A binder for this site on the MAGE domain-containing protein from Paenibacillus faces a problem of mixed chemistry. The surface is mostly helical, with strands at one edge, and its hydrophobic side chains lie among arginines, lysines and glutamates. Covering the hydrophobic patches also strips water from their polar neighbours, which then need new partners.

The target sequence is: MEQEPTSEPSARLAGAAAGESAFRVPGTLGLQDQALIKEFILLPILLTVLERNRIKIESSTMKLKAAYLEMLDKVMKTVHTDLTAVRRQLRRRGVQVYLETKDEEGIRHLYVYQGYSDRVFLRWVFVEAELRIRFAAYFGYEIH

The starting binder, a nanobody, is: EVQLVESGGGLVQAGGSLRLSCVASGITSSLSIMAWYRQPPGNERDWVATILSAGPLYADSVKGRFTVSRDNAKNTLYLQMNSLEPEDTATYYCWDHRHEIWGQGTLVTVSS

The two are predicted to dock like this:
């Protein structure tokens, strides 16, 4: 199977290439940048989960093991490509994102834009839901 | 606390080779997805190579010339750079995906 749910980062970042809102308050991000920051946070987590699952499958006695690994490897390459593109787009837009804390409640990042900074906190239950959506998209199926 | 320290940079003539090292400390049990990036003078930081359990991934500009590898016993990521070109001049950074940290970088200068 050649097709993946999203083959290009700009397509999945709807609005990124369509142009920006006319005005934003300093330190406030537009929808395009908010979406990019969300992907910047979530895609590394997704890739790490897939890597761990690959390791578990490789060490298992699972039937059709090679087929599962081939599928995972294709998806992981696509996720990696998208993550690299997201990082490049954020850099080009002058947005810097840093991990501050990770605890039992969630994950917090600091972002810096045009000299202003603010924080985004994602609870783990939200992260799990968002990862499930992306997992389905990358593996080419829908969630109901 | 997880820290990454790069080393092995220096001045080299075009066509030469260098081997970079990135020593990770504070990693206790889980292997992380690690990568090399580089930042040429006056330019943005760009992806170079990533090592996954399935094998390495490379940017098109370095394929066939660079090799990324890892020594898990030493918690060290390597970048073997061959057939170096002046365009490879950059500060090279190690990145760990899980902890979202960079090393301090090591400068590579390739003279013509």

Residues are numbered sequentially along each chain, not by an antibody scheme. Every structure and outcome here is computed, so the verdicts reflect predicted interface quality rather than measured affinity.

In the starting model, all three binding loops (CDR1 to CDR3) meet the target. The framework contributes too: binder Y37 hydrogen-bonds to target R87, and binder E44 forms a salt bridge with target R92. This design is the first running best.

## Candidate 1: positions 50, 57 and 100

T50→Q and L57→N in CDR2, with E100→L in CDR3, are predicted to be severely damaging. Originally, binder T50 hydrogen-bonds to target H80, L57 rests against target K77 and H80, and E100 hydrogen-bonds to target H109. The mutant docks differently, with Q50 at target Q32 and L100 at target R88. Losing several anchors at once probably undermines the original placement.

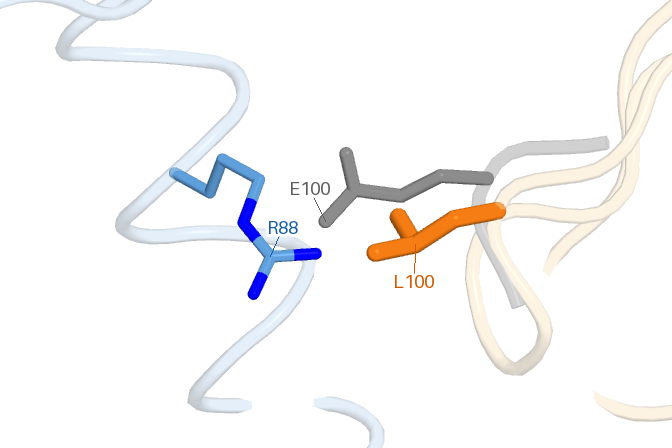
E100→L is shown near target R88, with the old binder laid onto the new pose, the old side chain gray, the new one orange and target residues blue. Only one of the repeated predictions is pictured each time, with dashes for its possible hydrogen bonds; a bond that most other predictions lack is treated as absent in the text.

## Candidate 2: positions 33, 53 and 54

Combining I33→F in CDR1 with S53→R and A54→W in CDR2 is predicted to weaken binding greatly. The original residues fit against target L47, E51 and R54, with binder S53 hydrogen-bonded to the glutamate. All the replacements are larger, so crowding is plausible, but the mutant cannot be placed reliably enough to tell.

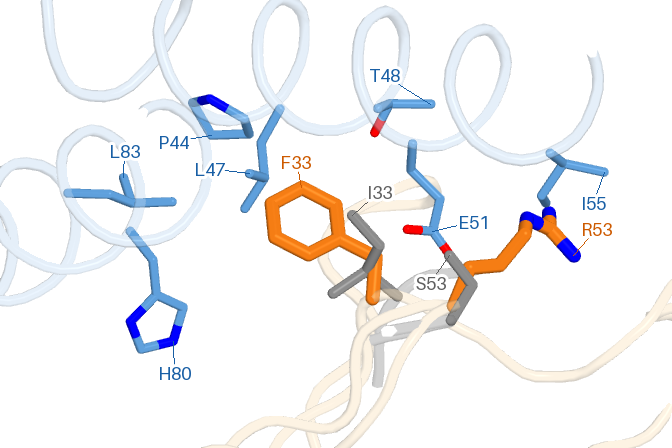
I33→F and S53→R are laid onto the earlier pose near target L47, E51 and I55.

## Candidate 3: positions 33 and 100

With I33→K and E100→R, the candidate underperforms badly in silico. No dependable arrangement emerges. One mutation puts charge where isoleucine touched target L47, and the other reverses the charge beside target L99 and H109. Extra positive charge may suit these spots poorly on a surface already rich in basic residues.

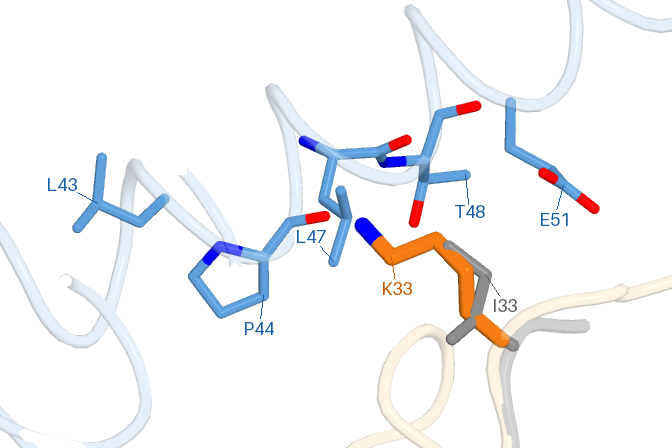
I33→K is laid onto the earlier pose beside target L47, T48 and E51.

## Candidate 4: positions 57 and 100

L57→F and E100→D are predicted to diminish binding sharply. Phenylalanine enlarges the side chain that lay against target K77 and H80, while aspartate shortens the one that reached target H109. Both look conservative, yet the modelled complex is too uncertain to reveal the cause.

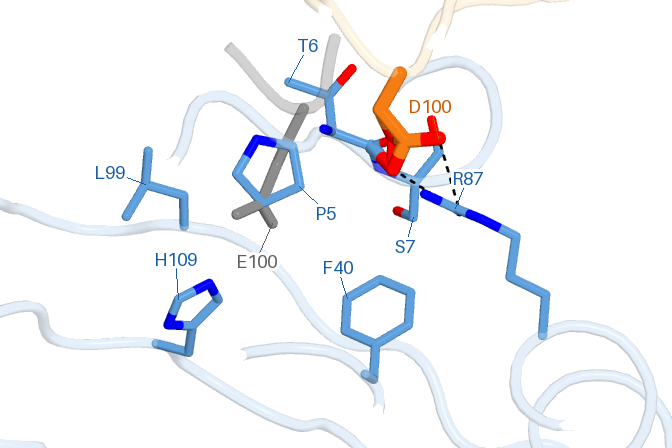
E100→D appears with target F40, R87, L99 and H109.

## Candidate 5: positions 30, 33, 54 and 57

The set S30→G, I33→F, A54→P and L57→R is predicted to be highly damaging. Binder S30 has no lasting contact, but the other original residues all pack against the target's helices. Their replacements add bulk, backbone restriction and charge, and without a trustworthy pose these effects cannot be separated.

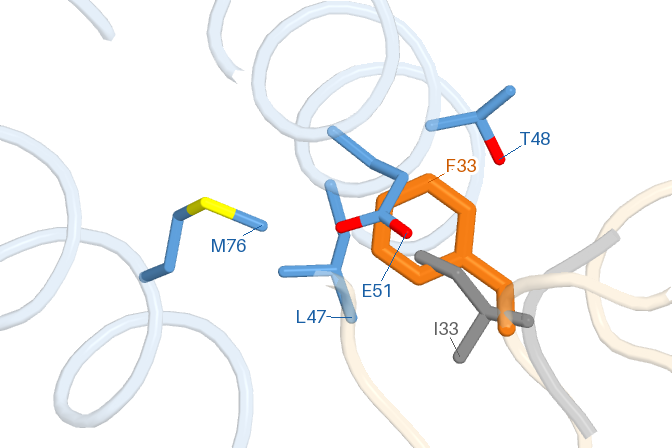
I33→F is superimposed on the earlier pose among target L47, E51 and M76.

## Candidate 6: positions 52, 95 and 98

L52→Y in CDR2, with W95→E and R98→Y in CDR3, is predicted to be tolerated, leaving the running best unchanged. Where leucine only grazed the surface, binder Y52 packs against target E51 and M76 and hydrogen-bonds to target H80. Binder E95 trades packing for a salt bridge with target R87, and Y98 removes a positive charge near target R52. However, the binder shifts and loses packing at target L47 and T84, which may cancel these gains.

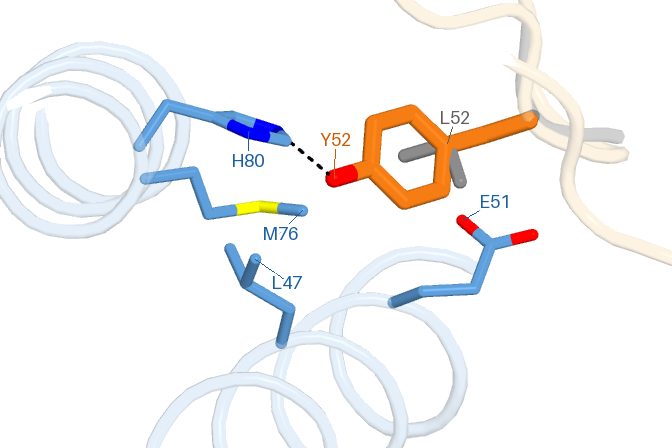
L52→Y is shown near target E51, M76 and H80, with the old binder laid onto the new pose.

## Candidate 7: positions 52, 54 and 97

Together, L52→G and A54→S in CDR2 and H97→N in CDR3 are predicted to strengthen binding, and this candidate becomes the running best. Binder S54 keeps alanine's packing against target R54 and adds hydrogen bonds to target E51 and R54. Where histidine made only glancing contacts, binder N97 sits against target P44, hydrogen-bonding to its backbone and to target T48.

Compact polar side chains seem to satisfy the helix's polar groups, while glycine may make room for the accompanying shift in pose. No single mutation can claim the credit.

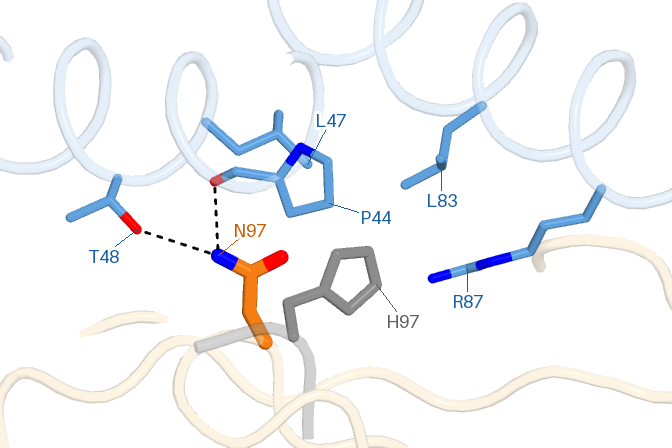
H97→N is drawn with target P44, L47, T48, L83 and R87.

## Candidate 8: positions 33, 98, 99 and 100

I33→Y, R98→E, H99→G and E100→D leave predicted binding about the same and are not retained. Binder Y33 extends its packing to target M76 and H80 and hydrogen-bonds to the histidine, while E98 adds a salt bridge with target K102. Binder position 99 stays peripheral, and D100 loses glutamate's hydrogen bond to target H109. The gains and losses may balance.

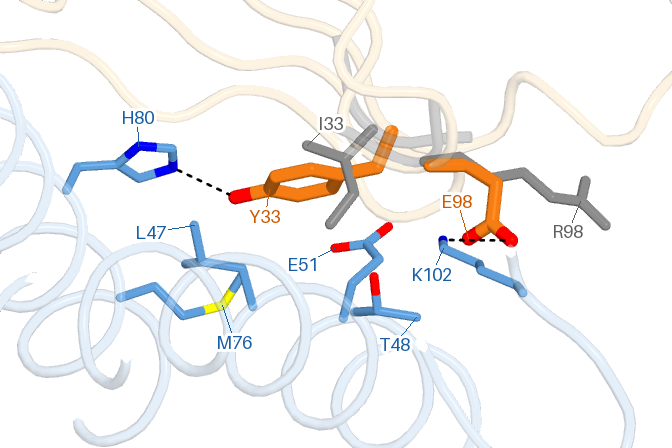
I33→Y and R98→E appear with target L47, E51, M76, H80 and K102.

## Candidate 9: positions 98 and 100

The candidate carrying R98→D and E100→D outperforms the running best in silico and replaces it. Binder D98 preserves the backbone hydrogen bond to target K102, whereas D100 gives up target L99 and H109 and merely brushes target F40 and R87. These contacts do not explain the gain. One possibility is that a more negative CDR3 complements the nearby basic residues.

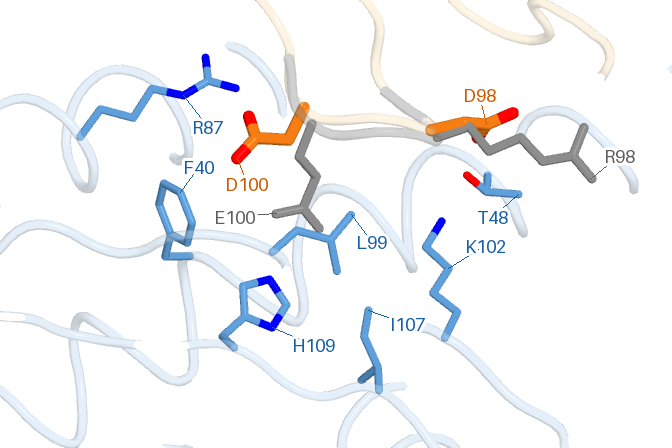
R98→D and E100→D are shown with target F40, R87, L99, K102 and H109.

## Candidate 10: positions 54, 95, 97 and 100

S54→R, W95→Q, N97→Y and D100→V are predicted to weaken binding substantially. Binder R54 and Y97 lack the hydrogen bonds that serine and asparagine made, and Q95 abandons tryptophan's packing against target L83 and R87. The pose shifts, separating binder Y37 from its bond to target R87. New packing, including binder V100 against target L99, apparently cannot compensate.

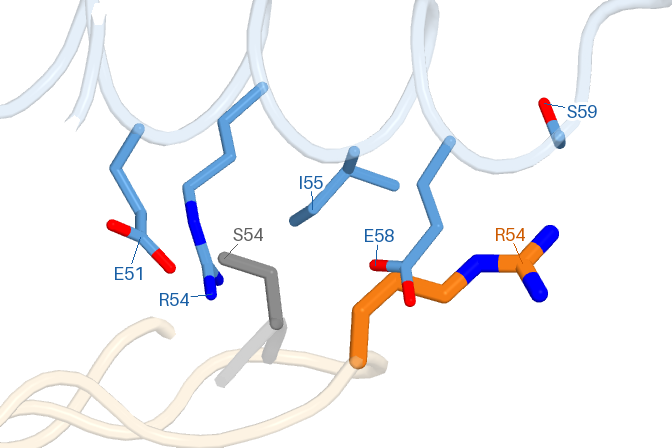
S54→R is drawn beside target E51, R54, I55 and E58.

## Candidate 11: positions 31, 33 and 55

L31→D and I33→Y in CDR1, plus G55→S in CDR2, are predicted to be damaging. Binder position 31 has no stable partner before or after. Y33 again reaches target H80, and S55 hydrogen-bonds to target R54 and E58, where glycine hardly made contact. Meanwhile, framework E44 and R45 lose their bonds to target R92 and R88, respectively, a cost that may outweigh the local gains.

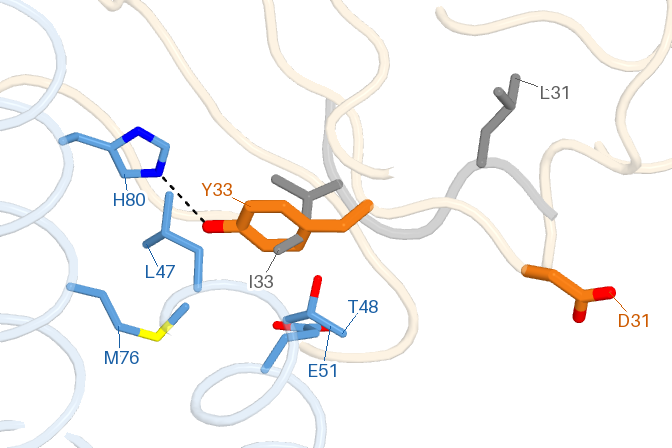
I33→Y and L31→D appear with target L47, E51, M76 and H80.

## Candidate 12: positions 33 and 55

With just I33→Y and G55→S, the candidate underperforms in silico, so the preceding decline does not require L31→D. The new side chains again hydrogen-bond to target H80 and E58. Framework R45 and D46 lose their bonds to target R88, however, and binder T50 no longer packs against target H80. The new contacts seem to come at the expense of existing ones.

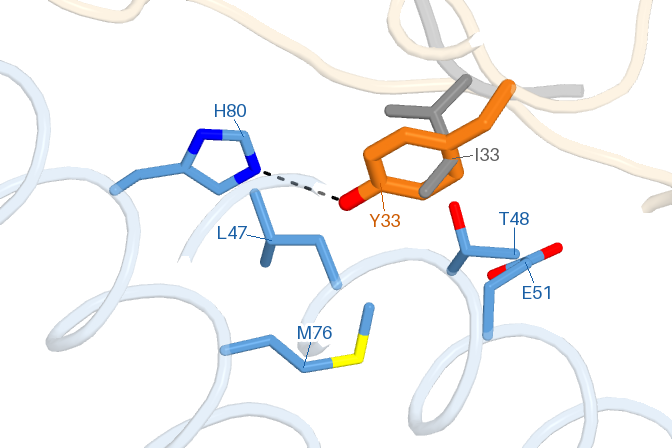
I33→Y is shown among target L47, T48, E51, M76 and H80.

## Candidate 13: positions 33, 53 and 55

The combination I33→Y, S53→V and G55→S is predicted to diminish binding. Like serine, binder V53 lies against target I55 and bonds through its backbone to target E51. Binder Y33 and S55 behave much as before, and the bond from framework R45 to target R88 is again missing. Its repeated absence suggests a less favorable seating of the framework.

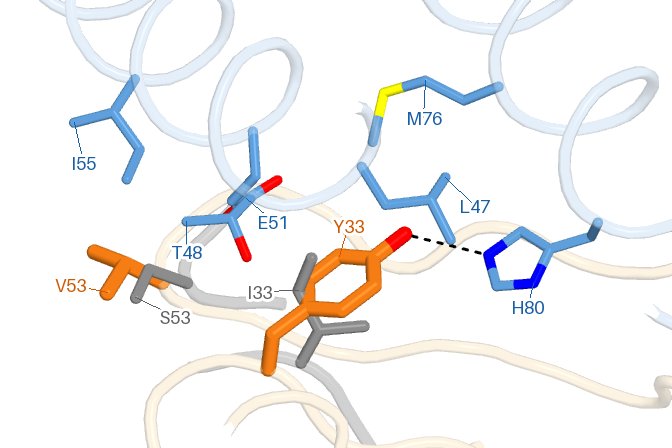
I33→Y and S53→V are drawn with target L47, E51, I55, M76 and H80.

## Candidate 14: positions 32, 53 and 99

S32→R, S53→V and H99→E are predicted to be tolerated, and the running best stays. Neither residue at binder position 32 engages the target steadily, valine reproduces serine's contacts, and binder position 99 only skims target L99. An essentially unchanged interface fits the neutral result.

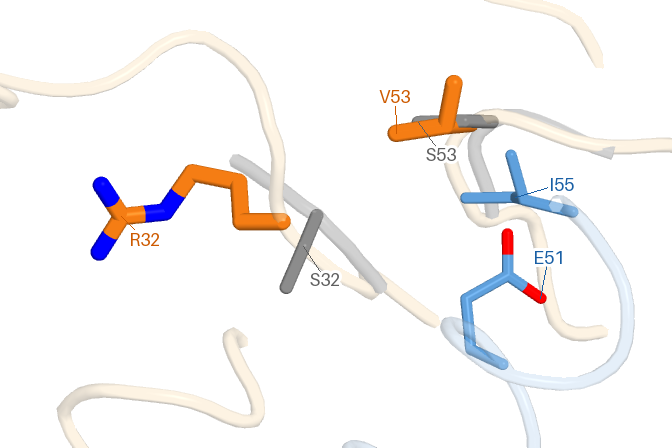
S53→V and S32→R appear with target E51 and I55.

## Candidate 15: positions 53, 55 and 97

Introducing S53→V, G55→S and N97→L is predicted to be severely damaging. Binder L97 packs against target P44 and L47 but cannot make asparagine's side-chain hydrogen bonds. Although S55 bonds to target R54 and E58, V53 loses its backbone bond to target E51, and framework links to target R88 and R92 disappear. The other two mutations occur in the less damaging candidate 13, making N97→L the likeliest cause, though it is not isolated.

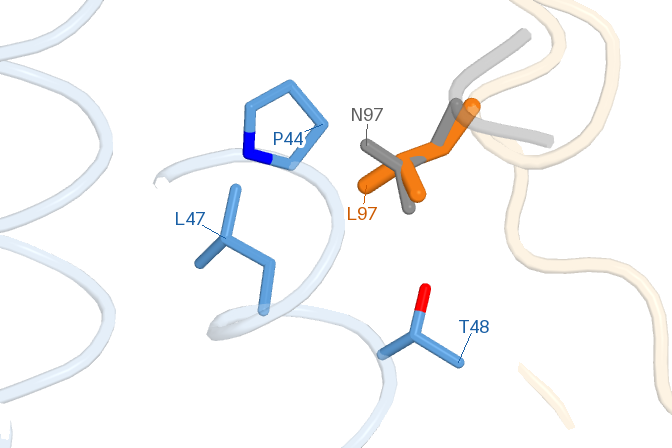
N97→L is shown beside target P44, L47 and T48.

## Candidate 16: positions 33, 53, 55 and 56

I33→Y, S53→V, G55→S and P56→R are predicted to boost binding, and all are carried into a new running best. Binder Y33 and V53 make the contacts seen in candidate 13, but the serines rearrange: S55 now hydrogen-bonds to target E51, while the side chain of S54 leaves that glutamate for target E58.

Only P56→R distinguishes the two candidates, so it accounts for the reversal in this background. Yet neither proline nor arginine holds a steady contact. Removing proline's backbone constraint plausibly lets CDR2 settle more favorably against the helix.

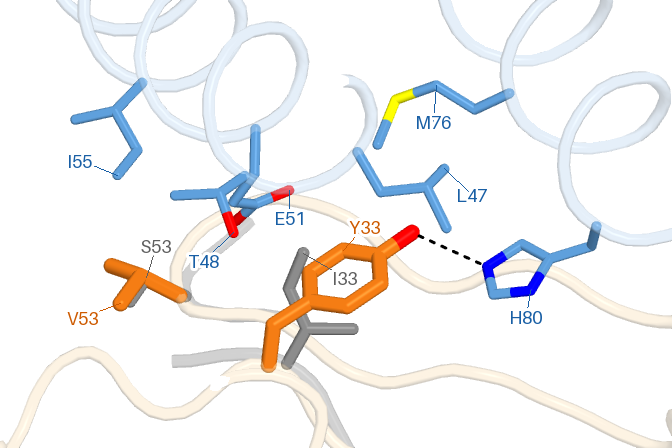
I33→Y and S53→V are shown among target L47, E51, I55, M76 and H80.

## Candidate 17: positions 97 and 100

With N97→Y and D100→G, the candidate underperforms by a wide margin in silico and is discarded. Tyrosine loses asparagine's hold on target P44 and T48, and glycine loses the packing that aspartate now makes against target L99. The binder shifts, also reducing packing by its Y33 and S54. The ring may be too large for asparagine's niche, although glycine could contribute by loosening the loop.

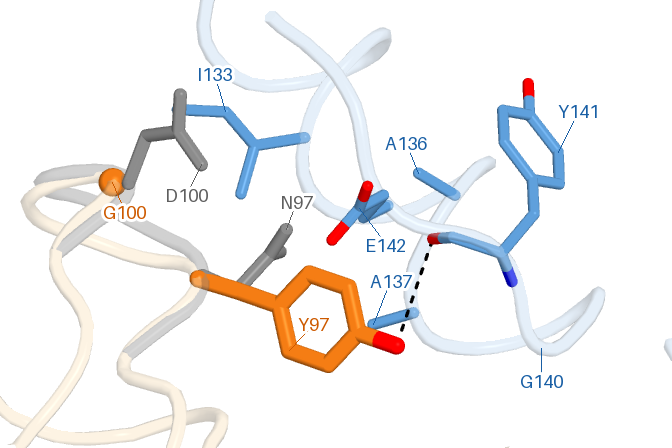
N97→Y and D100→G appear with target I133, A136, A137 and Y141, with the old binder laid onto the new pose.

## What the target favors

Candidate 16 is the overall best and far outperforms the starting design in silico. It carries I33→Y, L52→G, S53→V, A54→S, G55→S, P56→R, H97→N, R98→D and E100→D.

Its sequence is: EVQLVESGGGLVQAGGSLRLSCVASGITSSLSYMAWYRQPPGNERDWVATIGVSSRLYADSVKGRFTVSRDNAKNTLYLQMNSLEPEDTATYYCWDNDHDIWGQGTLVTVSS

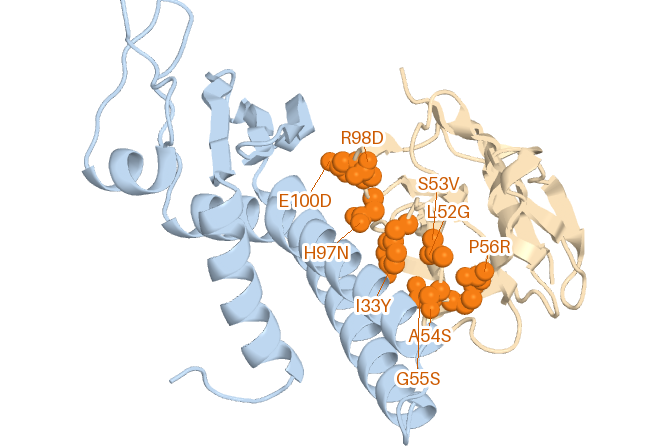
The whole final complex shows the target in pale blue and the binder in pale orange, with side chains that differ from the start as orange spheres.

The predictions favor compact hydrogen-bonding residues against the target's helical face: asparagine at binder position 97 for target P44 and T48, and serine at 54 for target E51, R54 and E58, introduced alongside glycine at 52. Tyrosine at binder position 33 spans target L47, M76 and H80, but it and serine at 55 form part of an improvement only when arginine replaces proline at 56. Binder position 53 accepts serine or valine against target I55. In CDR3, aspartates at 98 and 100 are favored as a pair, near target K102 and L99.

Other modelled anchors persist from the start: binder W47, T50 and L57 around target K77 and H80, binder Y37 and W95 at target R87, and the acidic framework facing target R88 and R92. The predictions disfavor combinations that put bulky residues at binder positions 54 or 97, replace L57, or make both 33 and 100 positive. They also caution against judging a mutation by its new contacts alone, since gains in a loop can accompany losses across the framework.